The target is small ribosomal subunit protein uS15 from Spiroplasma, possibly a single domain of it.

Target sequence: MDEKTYESLIKEFRLNDKDTGSTAVQIINLTRRILELTEHVKVQKKDVPAKRTLLKLVATRKTYLKYLKTQSLDKYSYEDLIKALGLKR

Starting nanobody, numbered sequentially like the target: EVQLQASGGGLVQAGGSLRLSCAASRSISSFSFMGWYRQAPGKQRELVASISSSGNPGYPDSVKGRFAISRDNAENTVYLQMNSLKPEDTAVYYCNTMTRSGQGFWGQGTQVTVSS

Modelled complex:
């Protein structure tokens, strides 16, 4: 995920200009980290610590997605976010 | 916070070589891995080299055999040796790192231009 894409996603899904920690912002940050780590693991298939971190990040994002799905949101829907991130459900 | 400084880009003829450097603001032994990406105009950023904390390099097929990543812990620097350069290697090259907790940092890019 390049910097322009990241900034666009944050601007669209943050609650306000000071939002650095809402559930959607955390999901976007986790997705960026997951994508970077996935690319590393593709060329480093025997890097067990990196694979373990990747699995931890994916599990954490799944927990946050589950929580976001239960929320009533005004600015955007859960479906809007997962479509923007290319996630399947 | 980690700051990364990429350098060594320039103009080179096809078949030539360049060596990129990425200097880190703190000890590179604390990172899970370091890598090099490139982005050509109108294309997505792609990984071209990764080096693990144990020093093992990895490459995608598009550059395997032509690019070599290495690290110098004493200089806190990671290098990308690019040989047999082709016009399709023209891009902005970025270095990045990830900590053991999975937090990523990026350097500013360095332009590499390969003329025919």

All structures and binding effects described here are predicted by computation, and none has been measured.

The first mutant carries P57Q in the binder's CDR2, where the proline only grazes target Q44. It ranks lower than the starting design, which remains the baseline. No reliable bound arrangement emerges, and so faint a contact explains little. A flexible, polar side chain may suit this part of the loop less well than a nonpolar one.

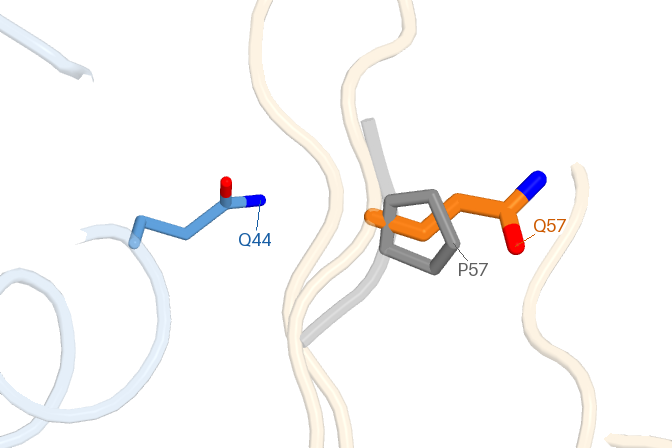
P57Q near target Q44, with the old side chain in gray, the new one in orange and target residues in blue. Here and below, any dashes link polar atoms that lie close in one sampled model; the description keeps to bonds found in a majority of the models.

P57K is next combined with S101G and G102R in CDR3, where both original residues hydrogen-bond through their backbones to target R33. The modelled interface deteriorates sharply, and the mutant cannot be placed with confidence. Added positive charge near a target arginine could be responsible, as could a change in loop shape from moving the glycine.

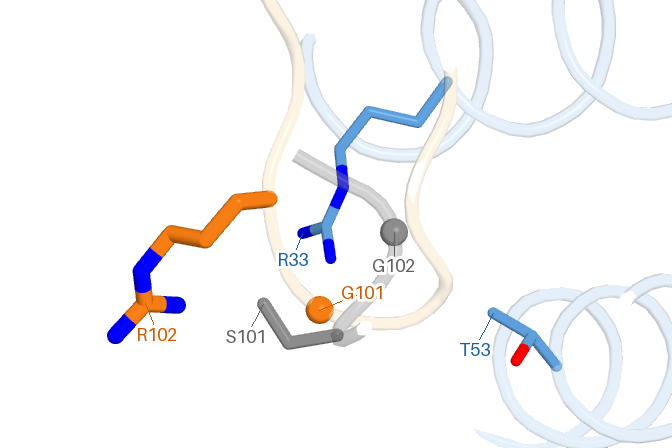
G102R and S101G with target R33 and T53, the mutant laid onto the baseline's pose.

S32L replaces a CDR1 serine that lies at the edge of contact with target D47 and A50. This substitution is expected to enhance affinity greatly, and it enters the baseline. The leucine packs against target P49, A50 and T53. Their helical surface offers ring and methyl carbons, which a leucine can probably shield from water far better than a short, polar serine.

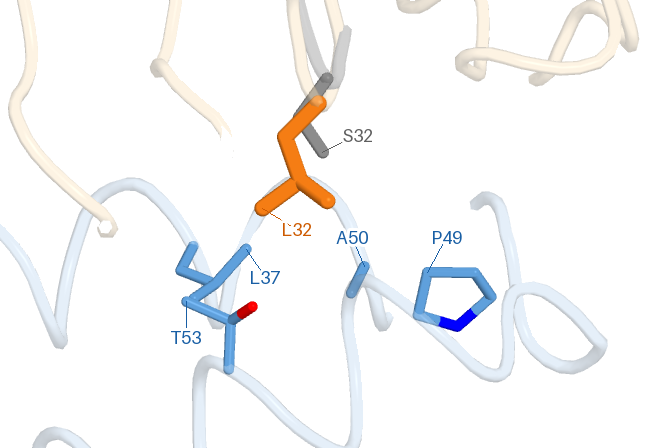
S32L with target L37, P49, A50 and T53.

The next mutant joins F33Y in CDR1 with S50H and P57A in CDR2. Binder F33 rests on target L37 and H40, while binder S50 packs against target H40 and hydrogen-bonds to both H40 and Q44. Binder P57 skims target Q44. The mutant ranks far lower and has no dependable pose. A histidine ring may not fit where the small serine makes its bonds, although the substitutions cannot be judged separately here.

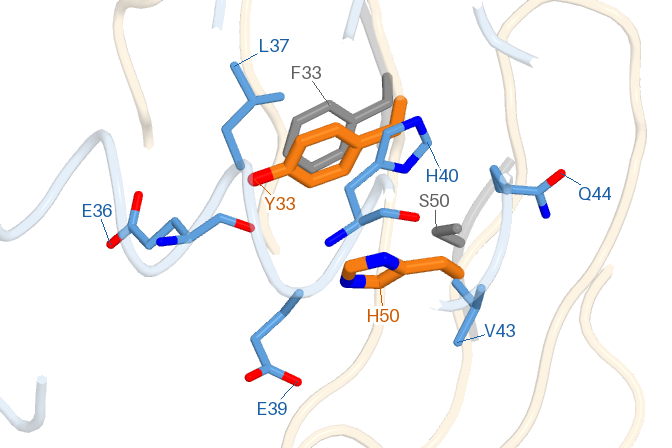
S50H and F33Y among target E36, L37, E39, H40, V43 and Q44.

G102R and G104Y put large side chains on two CDR3 glycines, the first bonded through its backbone to target R33 and the second just reaching target E36. In silico, the pair underperforms by a wide margin. New contacts do form: the tyrosine packs on target R32 and R33 and hydrogen-bonds to R32, while the arginine keeps the backbone bond and lies against target T53, K56 and L57. However, it brings its positive charge close to target K56, and binder R100 loses its backbone hydrogen bond to target T53. Repulsion and a displaced loop plausibly outweigh the extra packing.

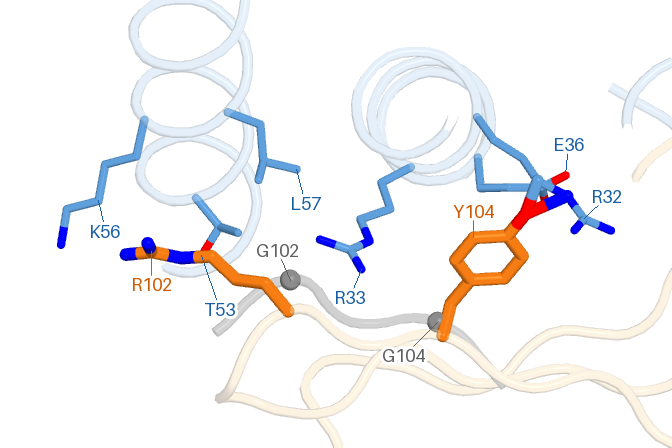
G102R and G104Y with target R32, R33, E36, T53, K56 and L57.

F33Y is then paired with P57V and G104S. The outgoing phenylalanine packs on target L37 and H40, and the proline and glycine lightly touch target Q44 and E36, respectively. The modelled interface improves, and all three substitutions are carried forward. Binder Y33 preserves the aromatic packing, V57 stays peripheral, and S104 packs on target R33 and hydrogen-bonds to E36. In the binder's framework, Y37 gains a hydrogen bond to the backbone of target E36, and the backbone of L47 gains one to target E39. The serine's new bond is an attractive explanation, but the credit belongs to the set.

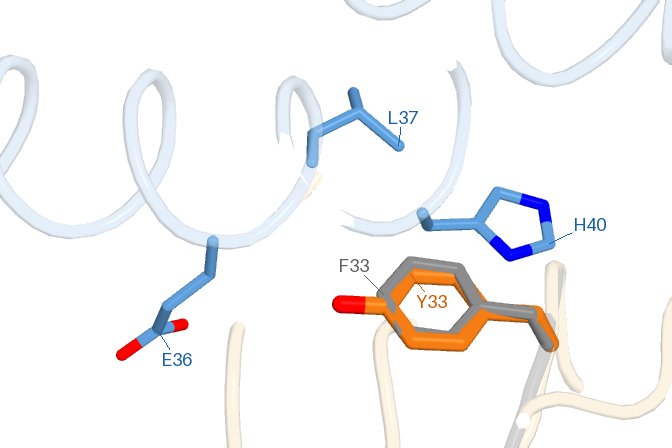
F33Y beside target E36, L37 and H40.

V57L lengthens a binder side chain that has only a glancing contact with target Q44. The ranking is essentially unchanged, so valine stays. The leucine brushes target V43 and Q44, apparently burying too little surface to matter.

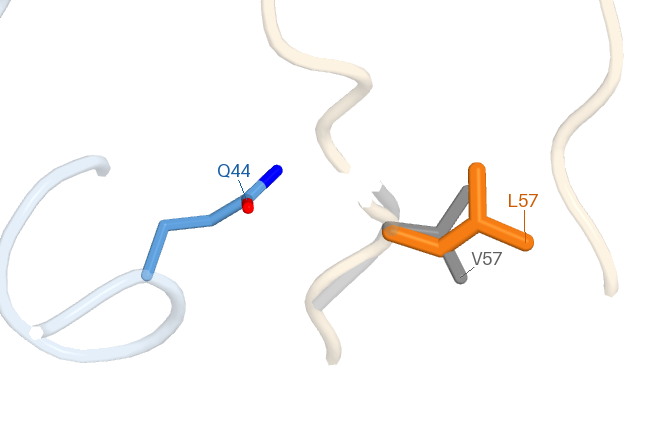
V57L near target Q44.

In another mutant, V57L accompanies L32V and the CDR2 substitution G58S. Binder L32 at this stage packs on target L37, P49, A50 and T53, whereas binder V57 grazes target Q44 and G58 grazes V43 and Q44. A large reduction in affinity is predicted, with no trustworthy pose. Since V57L is neutral alone, suspicion falls on the other two: valine may be too short to cover the patch, or CDR2 may need the backbone freedom of glycine.

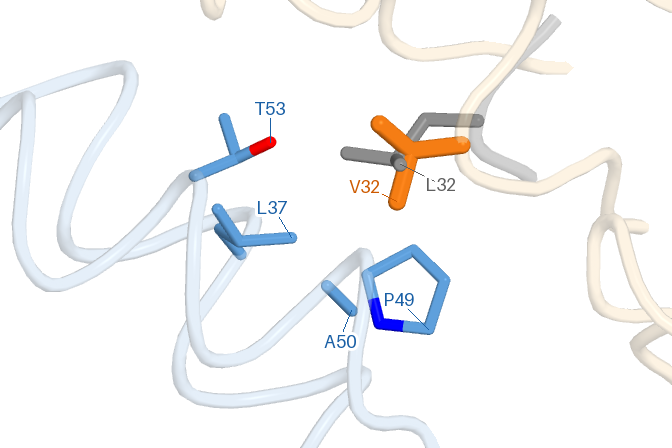
L32V with target L37, P49, A50 and T53.

N56F and S104K alter CDR2 and CDR3 together. The asparagine's backbone hydrogen-bonds to target Q44, and the serine packs on target R33 while bonding to E36. This mutant falls far below the baseline in rank, and its placement is uncertain. Lysine could in principle pair with target E36, but it would also approach target R32 and R33. That repulsion, or a bulky phenylalanine disturbing CDR2, might account for the result.

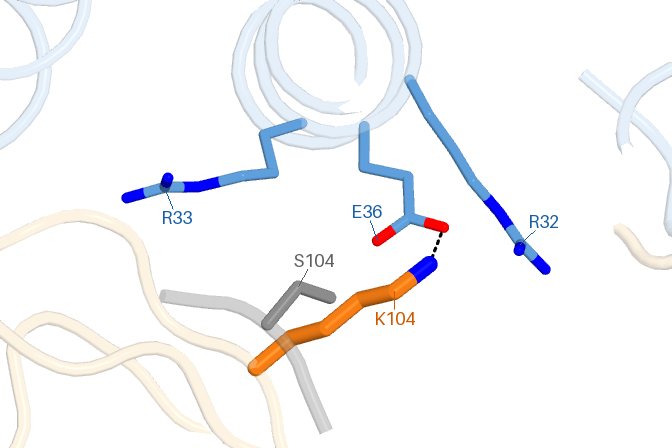
S104K near target R32, R33 and E36.

L32Y exchanges the binder leucine lying on target L37, P49, A50 and T53 for an aromatic residue. The modelled interface deteriorates markedly. The tyrosine packs on target P49 and A50 and hydrogen-bonds to their backbone, but no longer packs on L37 or T53. Binder L47 also picks up target V43 while losing its backbone bond to target E39. The long, flat ring seems to fit this patch less well than leucine and to shift the binder, at a cost that new hydrogen bonds do not repay.

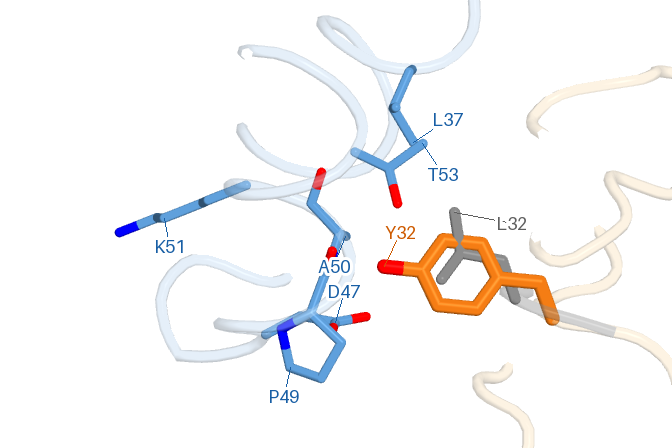
L32Y with target L37, D47, P49, A50, K51 and T53.

G58N and S101V involve binder residues that make little contact at this point, the glycine with target V43 and Q44 and the serine with target T53 and L57. The pair strongly underperforms in silico and yields no credible pose. The old contacts do not explain this, though either substitution could restrict the shape of its loop.

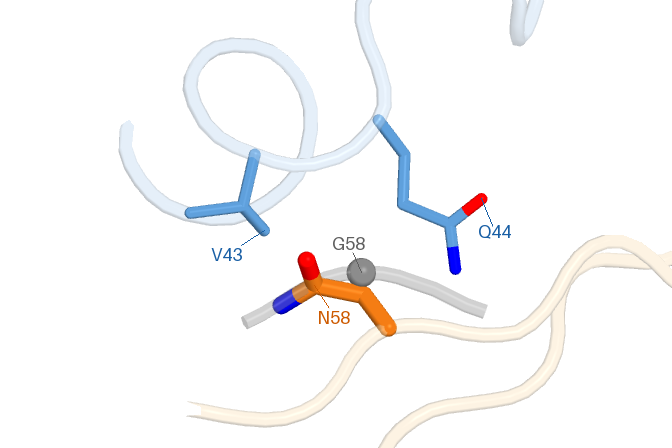
G58N near target V43 and Q44.

S104D places a negative charge where the binder's serine touches target R33 and hydrogen-bonds to E36. Predicted affinity is about the same, and the serine is retained. The aspartate forms salt bridges with target R32 and R33 and packs on R33 and E36, while an unfavorable approach between binder R45 and target R32 disappears. Yet the aspartate also sits near the like charge of target E36, so gains and costs probably cancel.

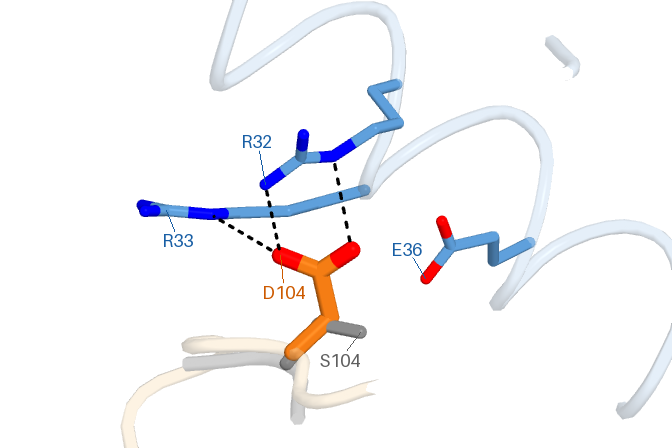
S104D among target R32, R33 and E36.

G58L and Y59I in CDR2 are combined with N96Q in CDR3. All replace residues on the fringe of the interface: the glycine near target V43 and Q44, the tyrosine near V43 and the asparagine near E36. The mutant ranks much lower, without a well-defined bound position. Loss of binder G58 is again a possible cause, though it is not isolated.

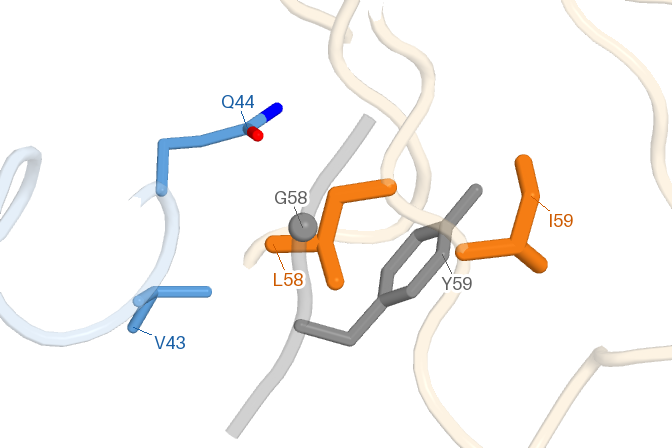
G58L and Y59I near target V43 and Q44.

The following mutant contains N56K, S104T and, in CDR3, R100Q. Binder N56 and R100 use their backbones to bond to target Q44 and T53, respectively, and binder S104 contacts target R33 and E36. It performs on a par with the baseline in silico and is not adopted. Both backbone bonds survive, as befits interactions that need no particular side chain. The threonine keeps a hydrogen bond to target E36, although the packing on R33 is gone.

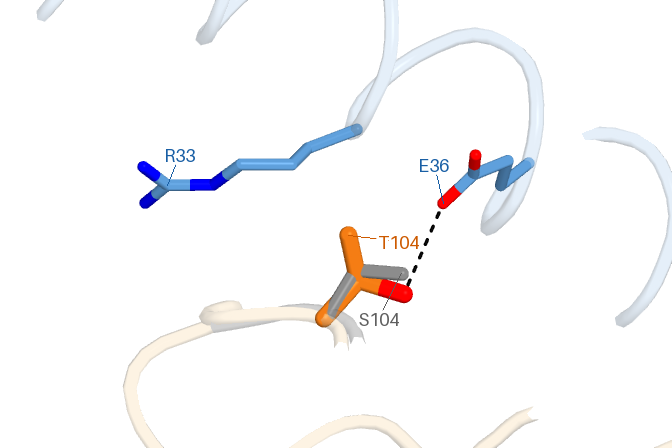
S104T with target R33 and E36.

Y59N removes a binder aromatic ring that scarcely meets target V43. The modelled interface holds steady, and the baseline stands. The asparagine is equally marginal, while neighboring binder P60 now packs on target V43, suggesting that the ring contributes little.

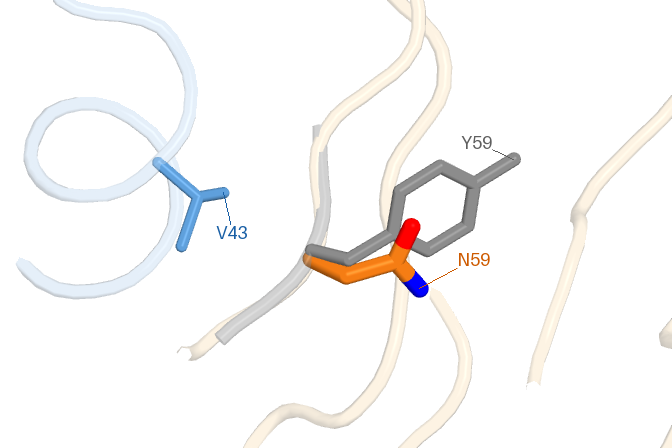
Y59N near target V43.

S52N and S104H each replace a binder serine. The first, in CDR2, only just reaches target H40, Q44 and D47, and the second packs on target R33 and bonds to E36. Together they are expected to enhance affinity, and both join the baseline. Binder N52 packs against and hydrogen-bonds to target Q44 and D47, its longer amide apparently spanning a gap that serine leaves open. Binder H104 keeps a hydrogen bond to target E36 and packs on R32, R33 and E36. A polar, largely uncharged ring plausibly suits this mixture of charges, but the contribution of each substitution is unresolved.

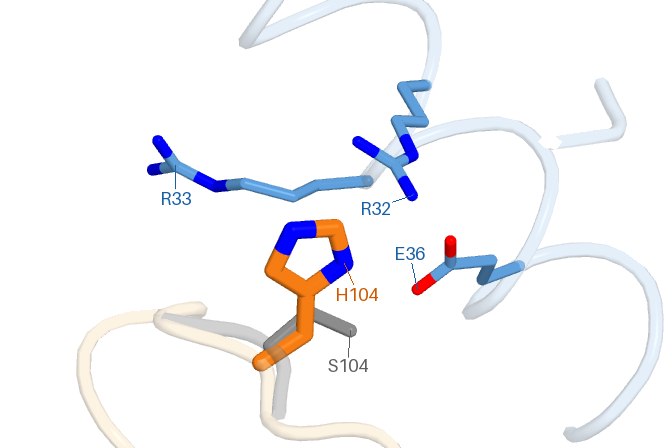
S104H among target R32, R33 and E36.

L32M and G58I are tested with Q103K in CDR3. The leucine packs on target P49, A50 and T53, the glycine skirts target V43 and Q44, and the glutamine lightly touches target R33. The ranking drops steeply, and no convincing pose is found. Looser packing by methionine, a constrained CDR2 or a lysine near target R33 could each be at fault.

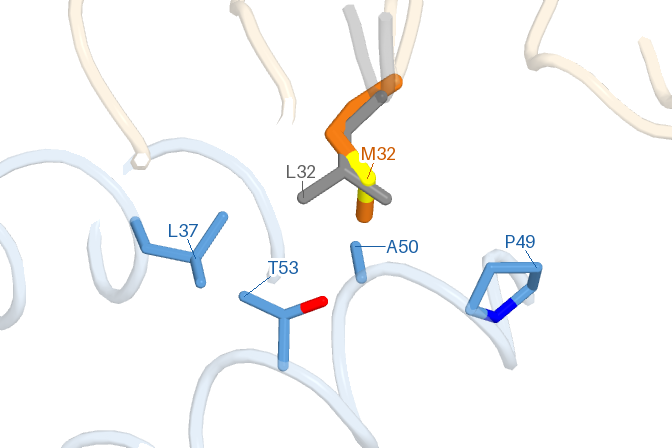
L32M with target L37, P49, A50 and T53.

Y59M and R100N change the binder tyrosine that brushes target V43 and the arginine whose backbone bonds to target T53. The mutant ranks level with the baseline, which is kept. Methionine makes the same faint contact and asparagine the same backbone bond, consistent with neither side chain mattering much.

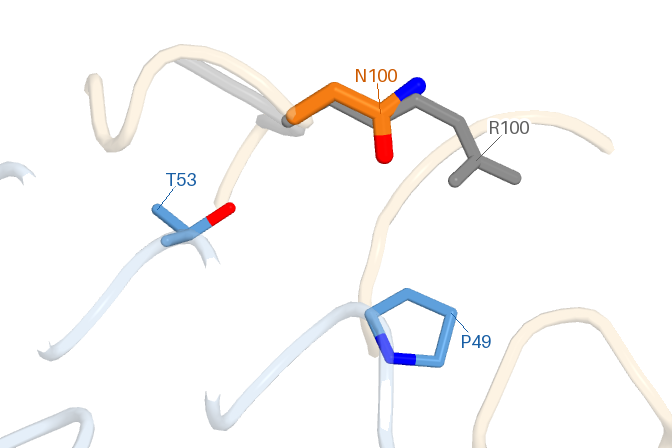
R100N near target P49 and T53.

The best design overall carries S32L, F33Y, S52N, P57V and S104H, the last at a position that began as glycine. It ranks far higher than the starting nanobody, and its interface is predicted with confidence.

Final sequence: EVQLQASGGGLVQAGGSLRLSCAASRSISSFLYMGWYRQAPGKQRELVASINSSGNVGYPDSVKGRFAISRDNAENTVYLQMNSLKPEDTAVYYCNTMTRSGQHFWGQGTQVTVSS

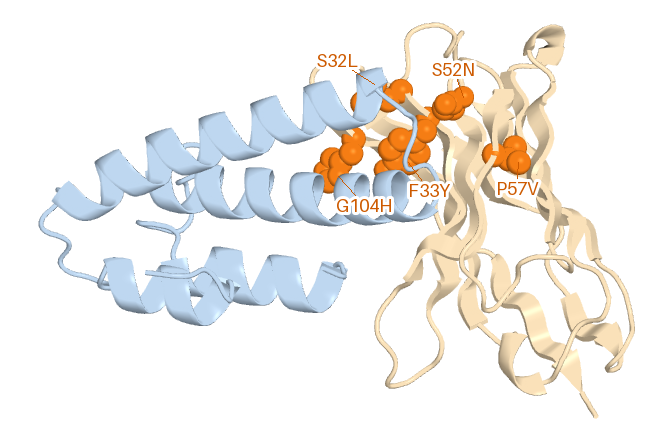
The final complex, with the target in pale blue, the binder in pale orange and side chains that differ from the start as orange spheres.

For this target, the predictions most clearly favor leucine at binder position 32, covering target P49, A50 and T53. Both serine and tyrosine do much worse there. They also favor keeping an aromatic residue at binder 33 against target L37 and H40, with binder M98 packing on target R33 and L37. The polar stretch of target H40, Q44 and D47 is served by compact hydrogen-bonding residues, binder S50 and N52. At binder 104, facing target R32, R33 and E36, the favored designs use histidine or a small hydroxyl side chain to bond to E36, and aspartate brings no net gain.

The rest of the modelled interface rests on binder framework residues Y37, Q39, R45, L47, P60 and W106, which engage the target's N-terminus and the helix from E36 to V43, and on backbone bonds from binder positions 56, 100 and 102. Binder positions 59 and 100 accept varied side chains, 56 accepts lysine, and 57 accommodates proline, valine or leucine, though glutamine ranks lower.

The predictions argue against adding positive charge at binder positions 102 to 104, near the target's arginines and K56, and against enlarging binder S50 or replacing binder G58. These cautions come only from mutants with several substitutions, so they are less certain than the preference for leucine at binder position 32.